# Shaping a nanobody against a GGDEF domain

A tyrosine sits on a helix of our target, among acidic and basic neighbors and near a patch of leucines and phenylalanines. The target is a GGDEF domain-containing protein from Vibrionaceae, and the binder is a nanobody. All structures and outcomes here are computed, so real binding may differ.

Target sequence: FVQLTQFFNQMKASLQSTPVTKDELQAEVARKTAKLERQKAELRFLSERDSLPGIFNRRAFKQQLSHALIKAKRSNMKLALRFFDLDKFKEINDTKGHEVGDLVLQEIAQRLKGSIRESDFCGRLGGDEFVVCLDLLQDHSGVINKAYQMLEKLQKPLQLNQESLEIGVSIGVALYPEQATQVPELLRIADEAMYTAKHQSGNTVYCAHQDKHDHTSLVS

Starting nanobody: QVQLQESGGGLVQAGGSLRLSCAASGTISGISYMGWYRQAPGKERELVAGITSTGDTTYADSVKGRFTISRDNAKNTVYLQMNSLKPEDTAVYYCAVRNFNWDDEAITSDYWGQGTQVTVSS

Co-folded model of the target and the binder:
Amino acid sequence: FVQLTQFFNQMKASLQSTPVTKDELQAEVARKTAKLERQKAELRFLSERDSLPGIFNRRAFKQQLSHALIKAKRSNMKLALRFFDLDKFKEINDTKGHEVGDLVLQEIAQRLKGSIRESDFCGRLGGDEFVVCLDLLQDHSGVINKAYQMLEKLQKPLQLNQESLEIGVSIGVALYPEQATQVPELLRIADEAMYTAKHQSGNTVYCAHQDKHDHTSLVS
Amino acid sequence: QVQLQESGGGLVQAGGSLRLSCAASGTISGISYMGWYRQAPGKERELVAGITSTGDTTYADSVKGRFTISRDNAKNTVYLQMNSLKPEDTAVYYCAVRNFNWDDEAITSDYWGQGTQVTVSS
Repeated sequence: FVQLTQFFNQMKASLQSTPVTKDELQAEVARKTAKLERQKAELRFLSERDSLPGIFNRRAFKQQLSHALIKAKRSNMKLALRFFDLDKFKEINDTKGHEVGDLVLQEIAQRLKGSIRESDFCGRLGGDEFVVCLDLLQDHSGVINKAYQMLEKLQKPLQLNQESLEIGVSIGVALYPEQATQVPELLRIADEAMYTAKHQSGNTVYCAHQDKHDHTSLVS
Repeated sequence: QVQLQESGGGLVQAGGSLRLSCAASGTISGISYMGWYRQAPGKERELVAGITSTGDTTYADSVKGRFTISRDNAKNTVYLQMNSLKPEDTAVYYCAVRNFNWDDEAITSDYWGQGTQVTVSS
């Protein structure tokens, strides 16, 4: 009889210690809601950003480019795309390992970001390919010269883990609206220009309109 | 997938001409750049000529003025007219096609032909 009474008292105390108050429930819901909002924001950031610091992934870059083209059309402004491919990047991975290759990609991304205006934007397509949009241009004067200036900065020796590496970069340029007015075509033209630069010599710039005997390059 | 069918190779005397062709079939979502490459025994594969979807061309210095690349976008076919052939032009010639589709998992894919032998006798 005494044991039965003690058992009921222990069970009663356990049940009373299990119930939560309205205030405890509201606090727990607030904590879980805040956690979910942080997780949602983190997932959105990861879905818009490449694993490399501070550049857009492919999906986010296309969305930004679509917005930029709409804006350029409405304001009668121009823009330019630059596609970048690292020459012989597979060879660096094969001979130096993927850790060194990742450091190369991080340094290239930093140099690209440091070289563009705040109105411009940068993305990574995957592997060793990068893209820049020069937004809201009044004209295309100096676009090719600035691409060569970018090339000069990118090809400077990389100081990585007590190693000094040099890497070439092939750059393709596409011009809105002169070469294309739609996103898919503009991207294709930039890719073709980059591929042409790669297969001419590598470590150079190509823009198709320059092959029409336009010999004037203006430095802005 | 893109499949490439090359034709037009063979044996020719120095100073002669050949015309290579390469037809691409399969997915037609984004054939962009087309080109011809060659590889002599013991040497690295090198670009001979390339052409964009808009007709812009590039040539290796060693063939400029002798070779002409062209393409027929309706047939997805690239051609290489080779004139004034030299023994140094002897190689296996490869057709290459670049597919560009932003929405593919791999945005770009490069396809290579089987190769066709060109032999220039002196």

Numbering runs sequentially along each chain, without an antibody scheme. Every mutation is in the nanobody and is made on the baseline, the best design so far.

At the start, the nanobody's CDR3 loop lays Phe100 and Trp102 against that hydrophobic patch, while its Arg98 pairs with target Glu129 and Asp191. CDR1 and CDR2 meet the helix carrying the target's tyrosine, Tyr195.

## 1. Positions 32, 33, 102 and 107

Serine 32 to arginine, tyrosine 33 to lysine, tryptophan 102 to valine and isoleucine 107 to tryptophan together have a strongly negative predicted effect. No reliable pose emerges. Valine may be too small to replace Trp102 against target Phe61, Leu125 and Leu187, though any of these mutations could contribute.

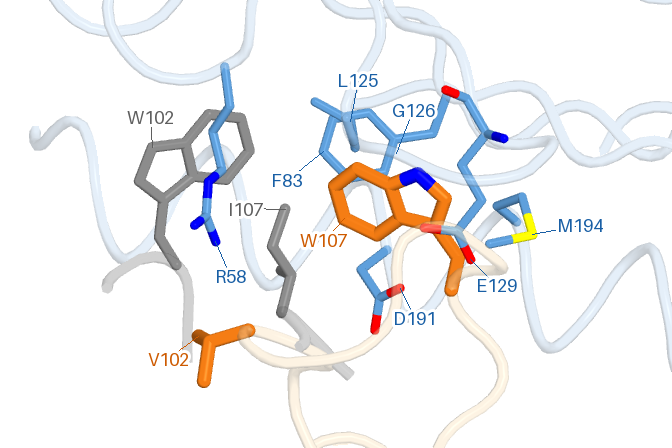
Tryptophan 102 to valine and isoleucine 107 to tryptophan, overlaid on the baseline pose near target Arg58 and Leu125, with old side chains gray, new ones orange and target residues blue. Throughout, dashed lines are the polar contacts of just the one model drawn; some don't hold up in repeat predictions, and the text doesn't count them.

## 2. Positions 32, 53, 103 and 104

With serine 32 to leucine, serine 53 to arginine, aspartate 103 to histidine and aspartate 104 to lysine, predicted affinity falls steeply. The binder's placement becomes uncertain. Asp103 can no longer form its salt bridge with target Lys62, and the added positive charges may be repelled by target Arg58 and Arg188.

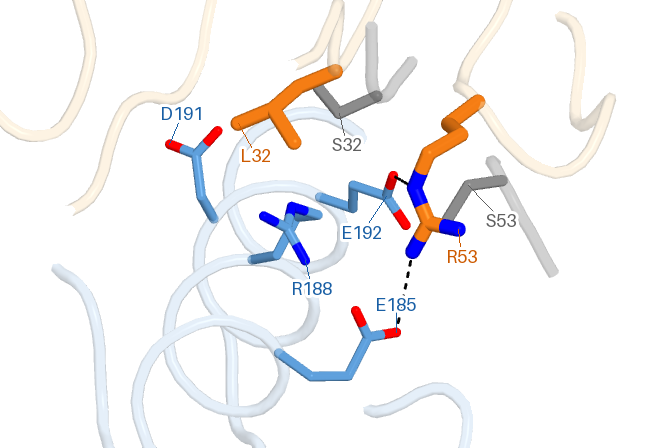
Serine 53 to arginine and serine 32 to leucine, with target Arg188 and Glu192.

## 3. Positions 58, 102, 108 and 110

Combining threonine 58 to glycine, tryptophan 102 to arginine, threonine 108 to serine and aspartate 110 to glutamine is predicted to be very harmful. Again the pose is unresolved. Arg102 is one suspect, since it brings positive charge to a greasy patch bordered by target Arg58 and Lys62.

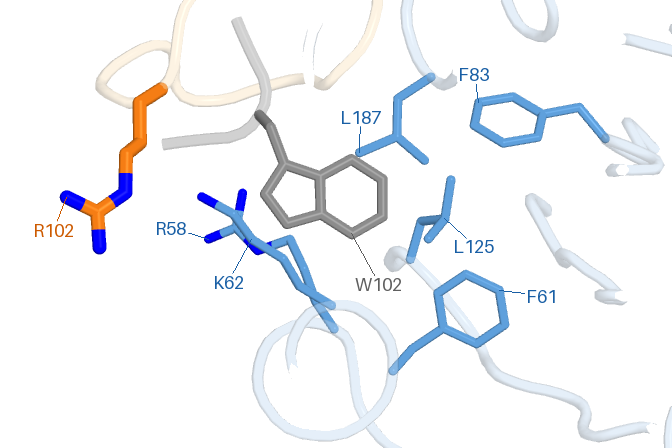
Tryptophan 102 to arginine, overlaid on the baseline pose near target Arg58, Lys62 and Leu125.

## 4. Positions 33, 98, 102 and 103

Tyrosine 33 to phenylalanine, arginine 98 to leucine, tryptophan 102 to tyrosine and aspartate 103 to threonine are predicted to destabilize the complex greatly. There is no dependable pose to inspect. The aromatic swaps look mild, but the other mutations remove the charges that pair with target Glu129, Asp191 and Lys62.

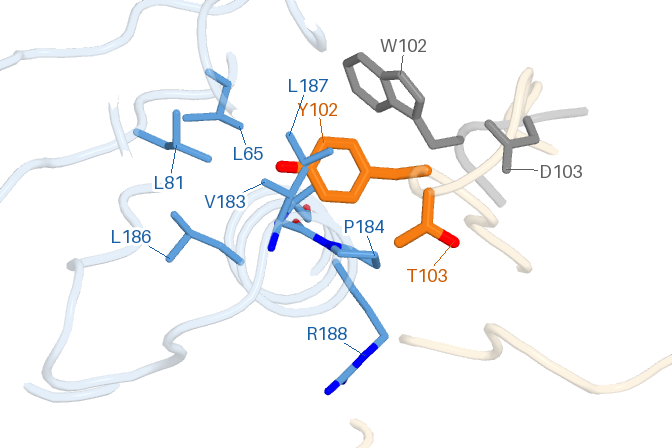
Tryptophan 102 to tyrosine and aspartate 103 to threonine, overlaid on the baseline pose near target Pro184 and Leu187.

## 5. Positions 33, 53, 56 and 98

For tyrosine 33 to tryptophan, serine 53 to glycine, aspartate 56 to asparagine and arginine 98 to histidine, the predicted effect is negative. His98 offers a hydrogen bond to target Asp191 in place of arginine's salt bridges. Gly53 holds target Glu192 only through the backbone, and Trp33 keeps target Tyr195 but loses Thr196. Thinner polar contacts may explain the drop.

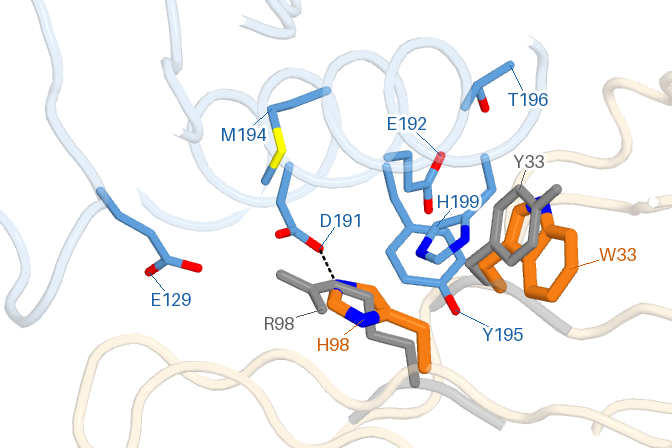
Arginine 98 to histidine and tyrosine 33 to tryptophan, with target Asp191 and Tyr195.

## 6. Positions 100, 102, 103 and 107

Predicted affinity falls sharply with phenylalanine 100 to proline, tryptophan 102 to proline, aspartate 103 to tyrosine and isoleucine 107 to alanine. The nanobody finds no convincing placement. CDR3 loses its rings on the hydrophobic patch, and the prolines may also distort the loop.

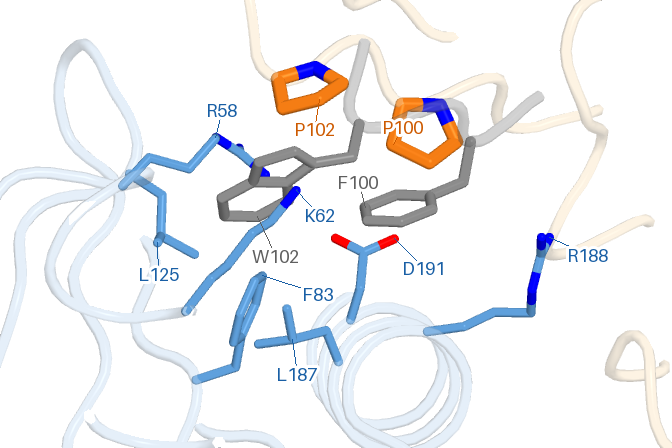
Tryptophan 102 and phenylalanine 100 to proline, with target Phe83, Leu125 and Leu187.

## 7. Positions 53 and 102

Serine 53 to threonine and tryptophan 102 to phenylalanine are predicted to be helpful, and this design becomes the baseline. Thr53 gives up serine's hydrogen bond to target Arg188, but keeps those to Glu192 and now nestles against it, plausibly through the extra methyl group.

Phe102 loses target Phe61 while retaining Arg58, Lys62, Leu125 and Leu187, so a smaller ring seems sufficient. Elsewhere, binder Tyr33 gains a backbone hydrogen bond to target Glu192, and binder Arg98 loses its bridge to target Glu129. Neither mutation can be credited alone.

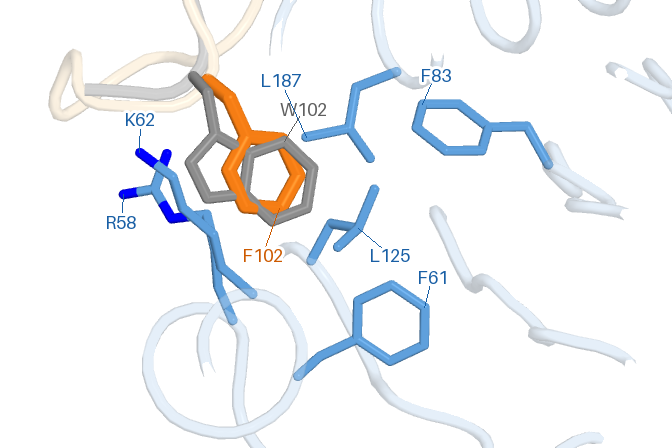
Tryptophan 102 to phenylalanine, with target Phe61, Leu125 and Leu187.

## 8. Positions 58, 104, 107 and 108

Threonine 58 to valine, aspartate 104 to serine, isoleucine 107 to proline and threonine 108 to serine lower predicted affinity. Pro107 loses isoleucine's packing against target Arg58 and Leu125, a likely cost, and Ser108 makes no lasting contact. Ser104 preserves the backbone bond to target Arg58. Val58, like the threonine, only grazes target Thr196 and Gln200.

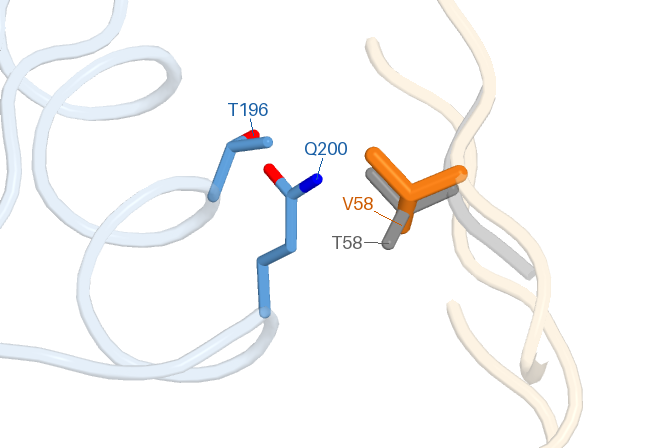
Threonine 58 to valine, with target Thr196 and Gln200.

## 9. Positions 98 and 107

Arginine 98 to histidine with isoleucine 107 to tyrosine is predicted to destabilize the complex. Tyr107 keeps the old packing and adds a hydrogen bond to target Glu129. However, His98 again trades the salt bridge with target Asp191 for a hydrogen bond, and binder Tyr33 and Tyr37 lose their hold on target His199. Those losses may outweigh the gain.

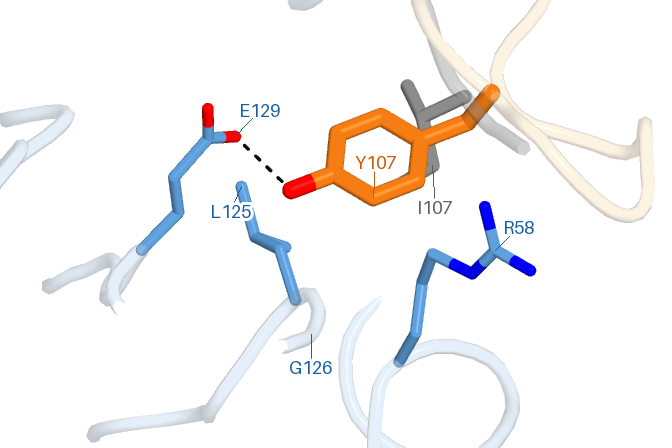
Isoleucine 107 to tyrosine, with target Arg58, Leu125 and Glu129.

## 10. Positions 58 and 100

The predicted effect of threonine 58 to asparagine and phenylalanine 100 to glutamate is strongly negative. The pose shifts, with Asn58 resting against target Gln200. Glu100 forms a salt bridge with target Arg58 but abandons the ring's contacts with Phe83, Leu187, Arg188 and Asp191. An ion pair is probably poor compensation for that packing.

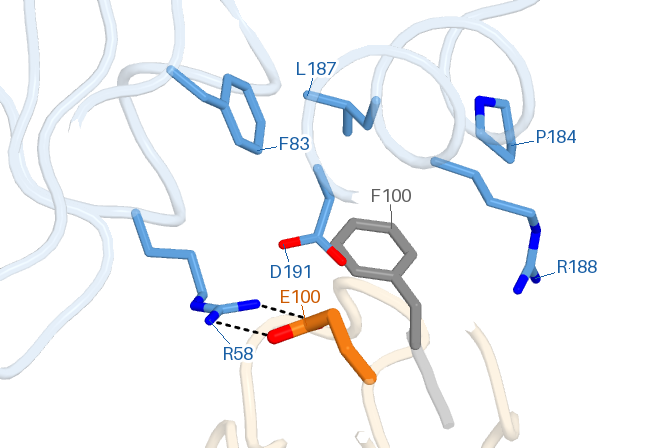
Phenylalanine 100 to glutamate, with target Arg58, Phe83 and Leu187.

## 11. Positions 56 and 98

Aspartate 56 to glutamine and arginine 98 to methionine are predicted to be very harmful. No trustworthy pose remains. Asp56 only brushes the target in the baseline, so suspicion falls on the neutral Met98, which cannot form a salt bridge with target Asp191.

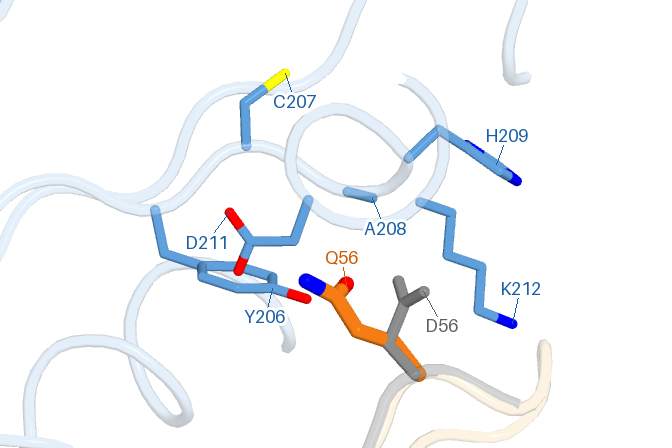
Aspartate 56 to glutamine, overlaid on the baseline pose near target Tyr206 and Ala208.

## 12. Positions 55 and 105

With glycine 55 to glutamine and glutamate 105 to phenylalanine, predicted affinity falls. Position 55 stays clear of the target. Phe105 lies against target Arg58, Leu125 and Glu129, but the backbone bonds from binder positions 104 and 105 to that arginine disappear as one from 103 forms. With both gains and losses, the contacts give no clear explanation.

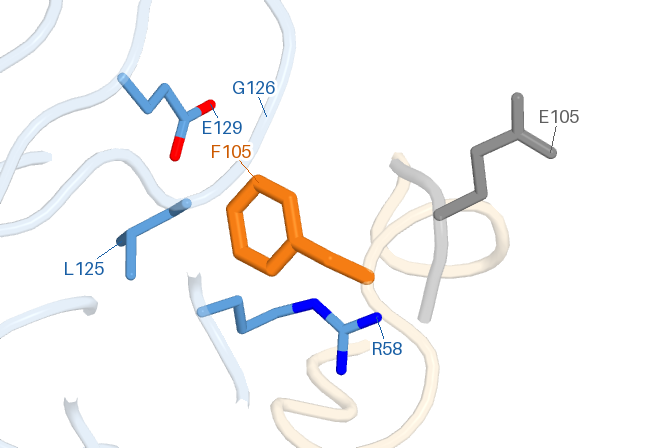
Glutamate 105 to phenylalanine near target Arg58, Leu125 and Glu129, with the old binder overlaid on the new pose.

## 13. Positions 33, 57, 58 and 108

Tyrosine 33 to isoleucine, threonine 57 to alanine, threonine 58 to valine and threonine 108 to arginine are predicted to stabilize the complex. All are carried into the new baseline.

Thr108 only skimmed target Glu129 and Asp191, whereas Arg108 forms salt bridges with both. It appears to take over from binder Arg98, which loses its bridge. Ile33 packs against target Glu192 and Tyr195, while Val58 now covers Tyr195, Thr196 and His199, the residues Tyr33 used to cover. Valine made little contact in design 8, so the smaller Ile33 may be making room for it. Ala57 stays off the target, and binder Asp56 gains a hydrogen bond to target Tyr206.

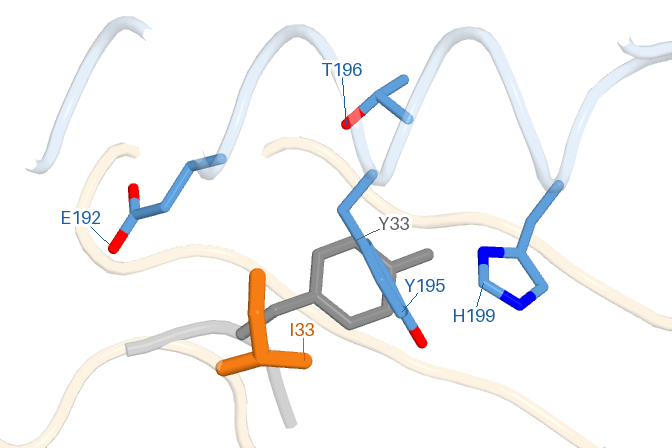
Tyrosine 33 to isoleucine, with target Glu192, Tyr195, Thr196 and His199.

## 14. Positions 33, 53, 55 and 108

Isoleucine 33 to tyrosine, threonine 53 to serine, glycine 55 to arginine and arginine 108 to threonine send predicted affinity far down. The pose moves, and Thr108 loses arginine's bridges, although binder Arg98 returns to target Asp191 and Ser53 regains target Arg188. With Tyr33 back, binder Val58 loses target Tyr195, consistent with crowding. Arg55 makes no stable contact, but its effect cannot be separated from the reversions.

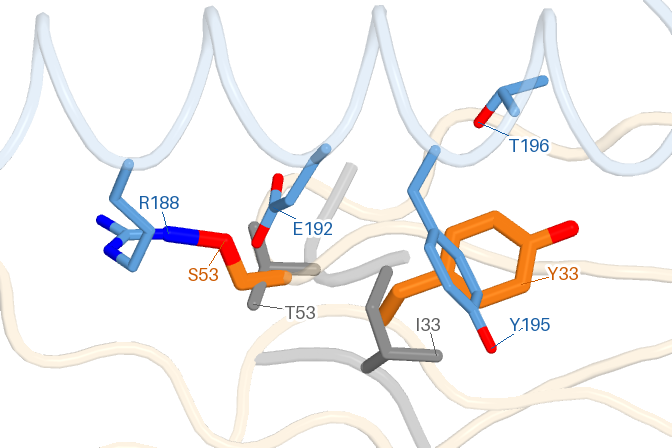
Threonine 53 to serine and isoleucine 33 to tyrosine, with target Arg188, Glu192 and Tyr195.

## 15. Positions 50, 56, 102 and 104

Glycine 50 to arginine, aspartate 56 to glycine, phenylalanine 102 to asparagine and aspartate 104 to asparagine have a large negative predicted effect. In a shifted pose, Asn102 makes hydrogen bonds but none of phenylalanine's hydrophobic contacts. Gly56 loses target Tyr206, and Asn104 loses the backbone bond to target Arg58. Arg50 bonds to target Thr196, possibly displacing binder Val58, which leaves target Tyr195 and His199.

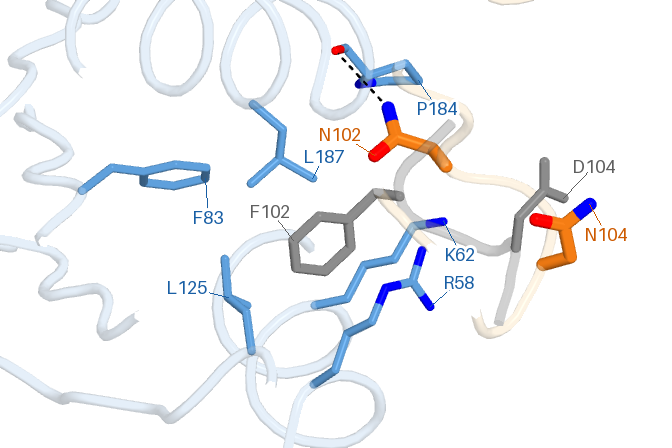
Phenylalanine 102 and aspartate 104 to asparagine, with target Arg58, Phe83, Leu125 and Leu187.

## 16. Positions 31 and 56

Isoleucine 31 to threonine and aspartate 56 to asparagine are predicted to be harmless but bring no clear gain, so the baseline stays. Position 31 only brushes target Arg188 either way. Asn56 keeps the hydrogen bond and packing with target Tyr206, suggesting that this contact needs no charge.

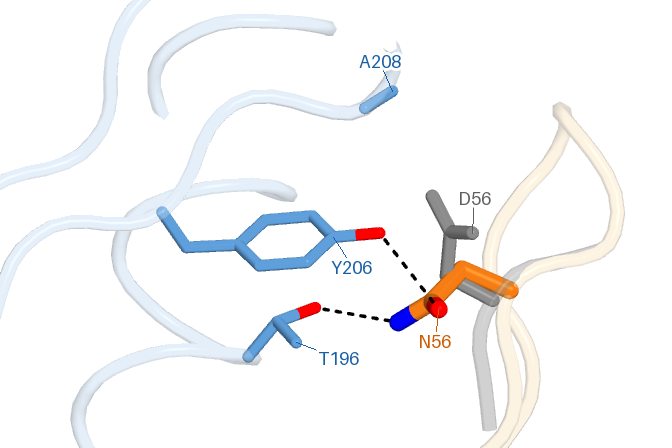
Aspartate 56 to asparagine, with target Thr196, Tyr206 and Ala208.

## What this target wants

Design 13 is the best overall, with a confidently modelled interface and a far better predicted outcome than the start. It carries Thr53 and Phe102 from design 7, plus Ile33, Ala57, Val58 and Arg108.

Final nanobody: QVQLQESGGGLVQAGGSLRLSCAASGTISGISIMGWYRQAPGKERELVAGITTTGDAVYADSVKGRFTISRDNAKNTVYLQMNSLKPEDTAVYYCAVRNFNFDDEAIRSDYWGQGTQVTVSS

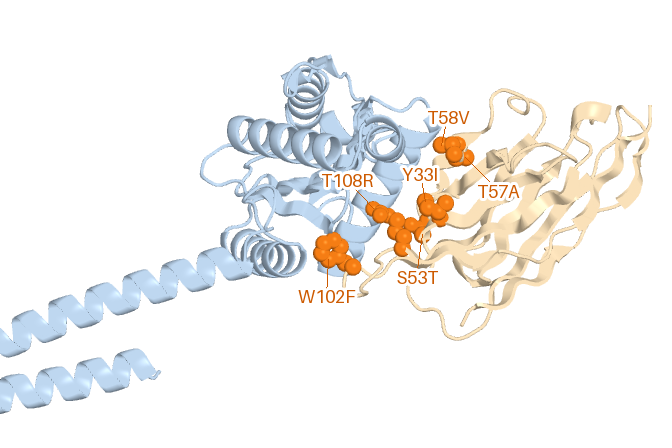
The final complex, with the target pale blue, the binder pale orange and side chains that differ from the start as orange spheres.

Because the mutations came in groups, lessons about single positions are inferences. The predictions favor phenylalanines at binder positions 100 and 102, covering target Phe83, Leu125 and Leu187. Beside them, they favor Asp103 facing target Lys62 and a CDR3 backbone that bonds to target Arg58. The target's Glu129 and Asp191 appear to want an arginine, supplied first from binder position 98 and finally from 108.

Along the target's Tyr195 helix, the predictions favor compact, branched side chains at binder positions 33 and 58, with Thr53 bonding to target Glu192. At binder position 56, either aspartate or asparagine suits target Tyr206.

The predictions disfavor designs that put small or polar residues at 100 or 102, leave target Asp191 without a positive partner, or crowd Val58. New contacts do not seem to help when they come at the expense of these.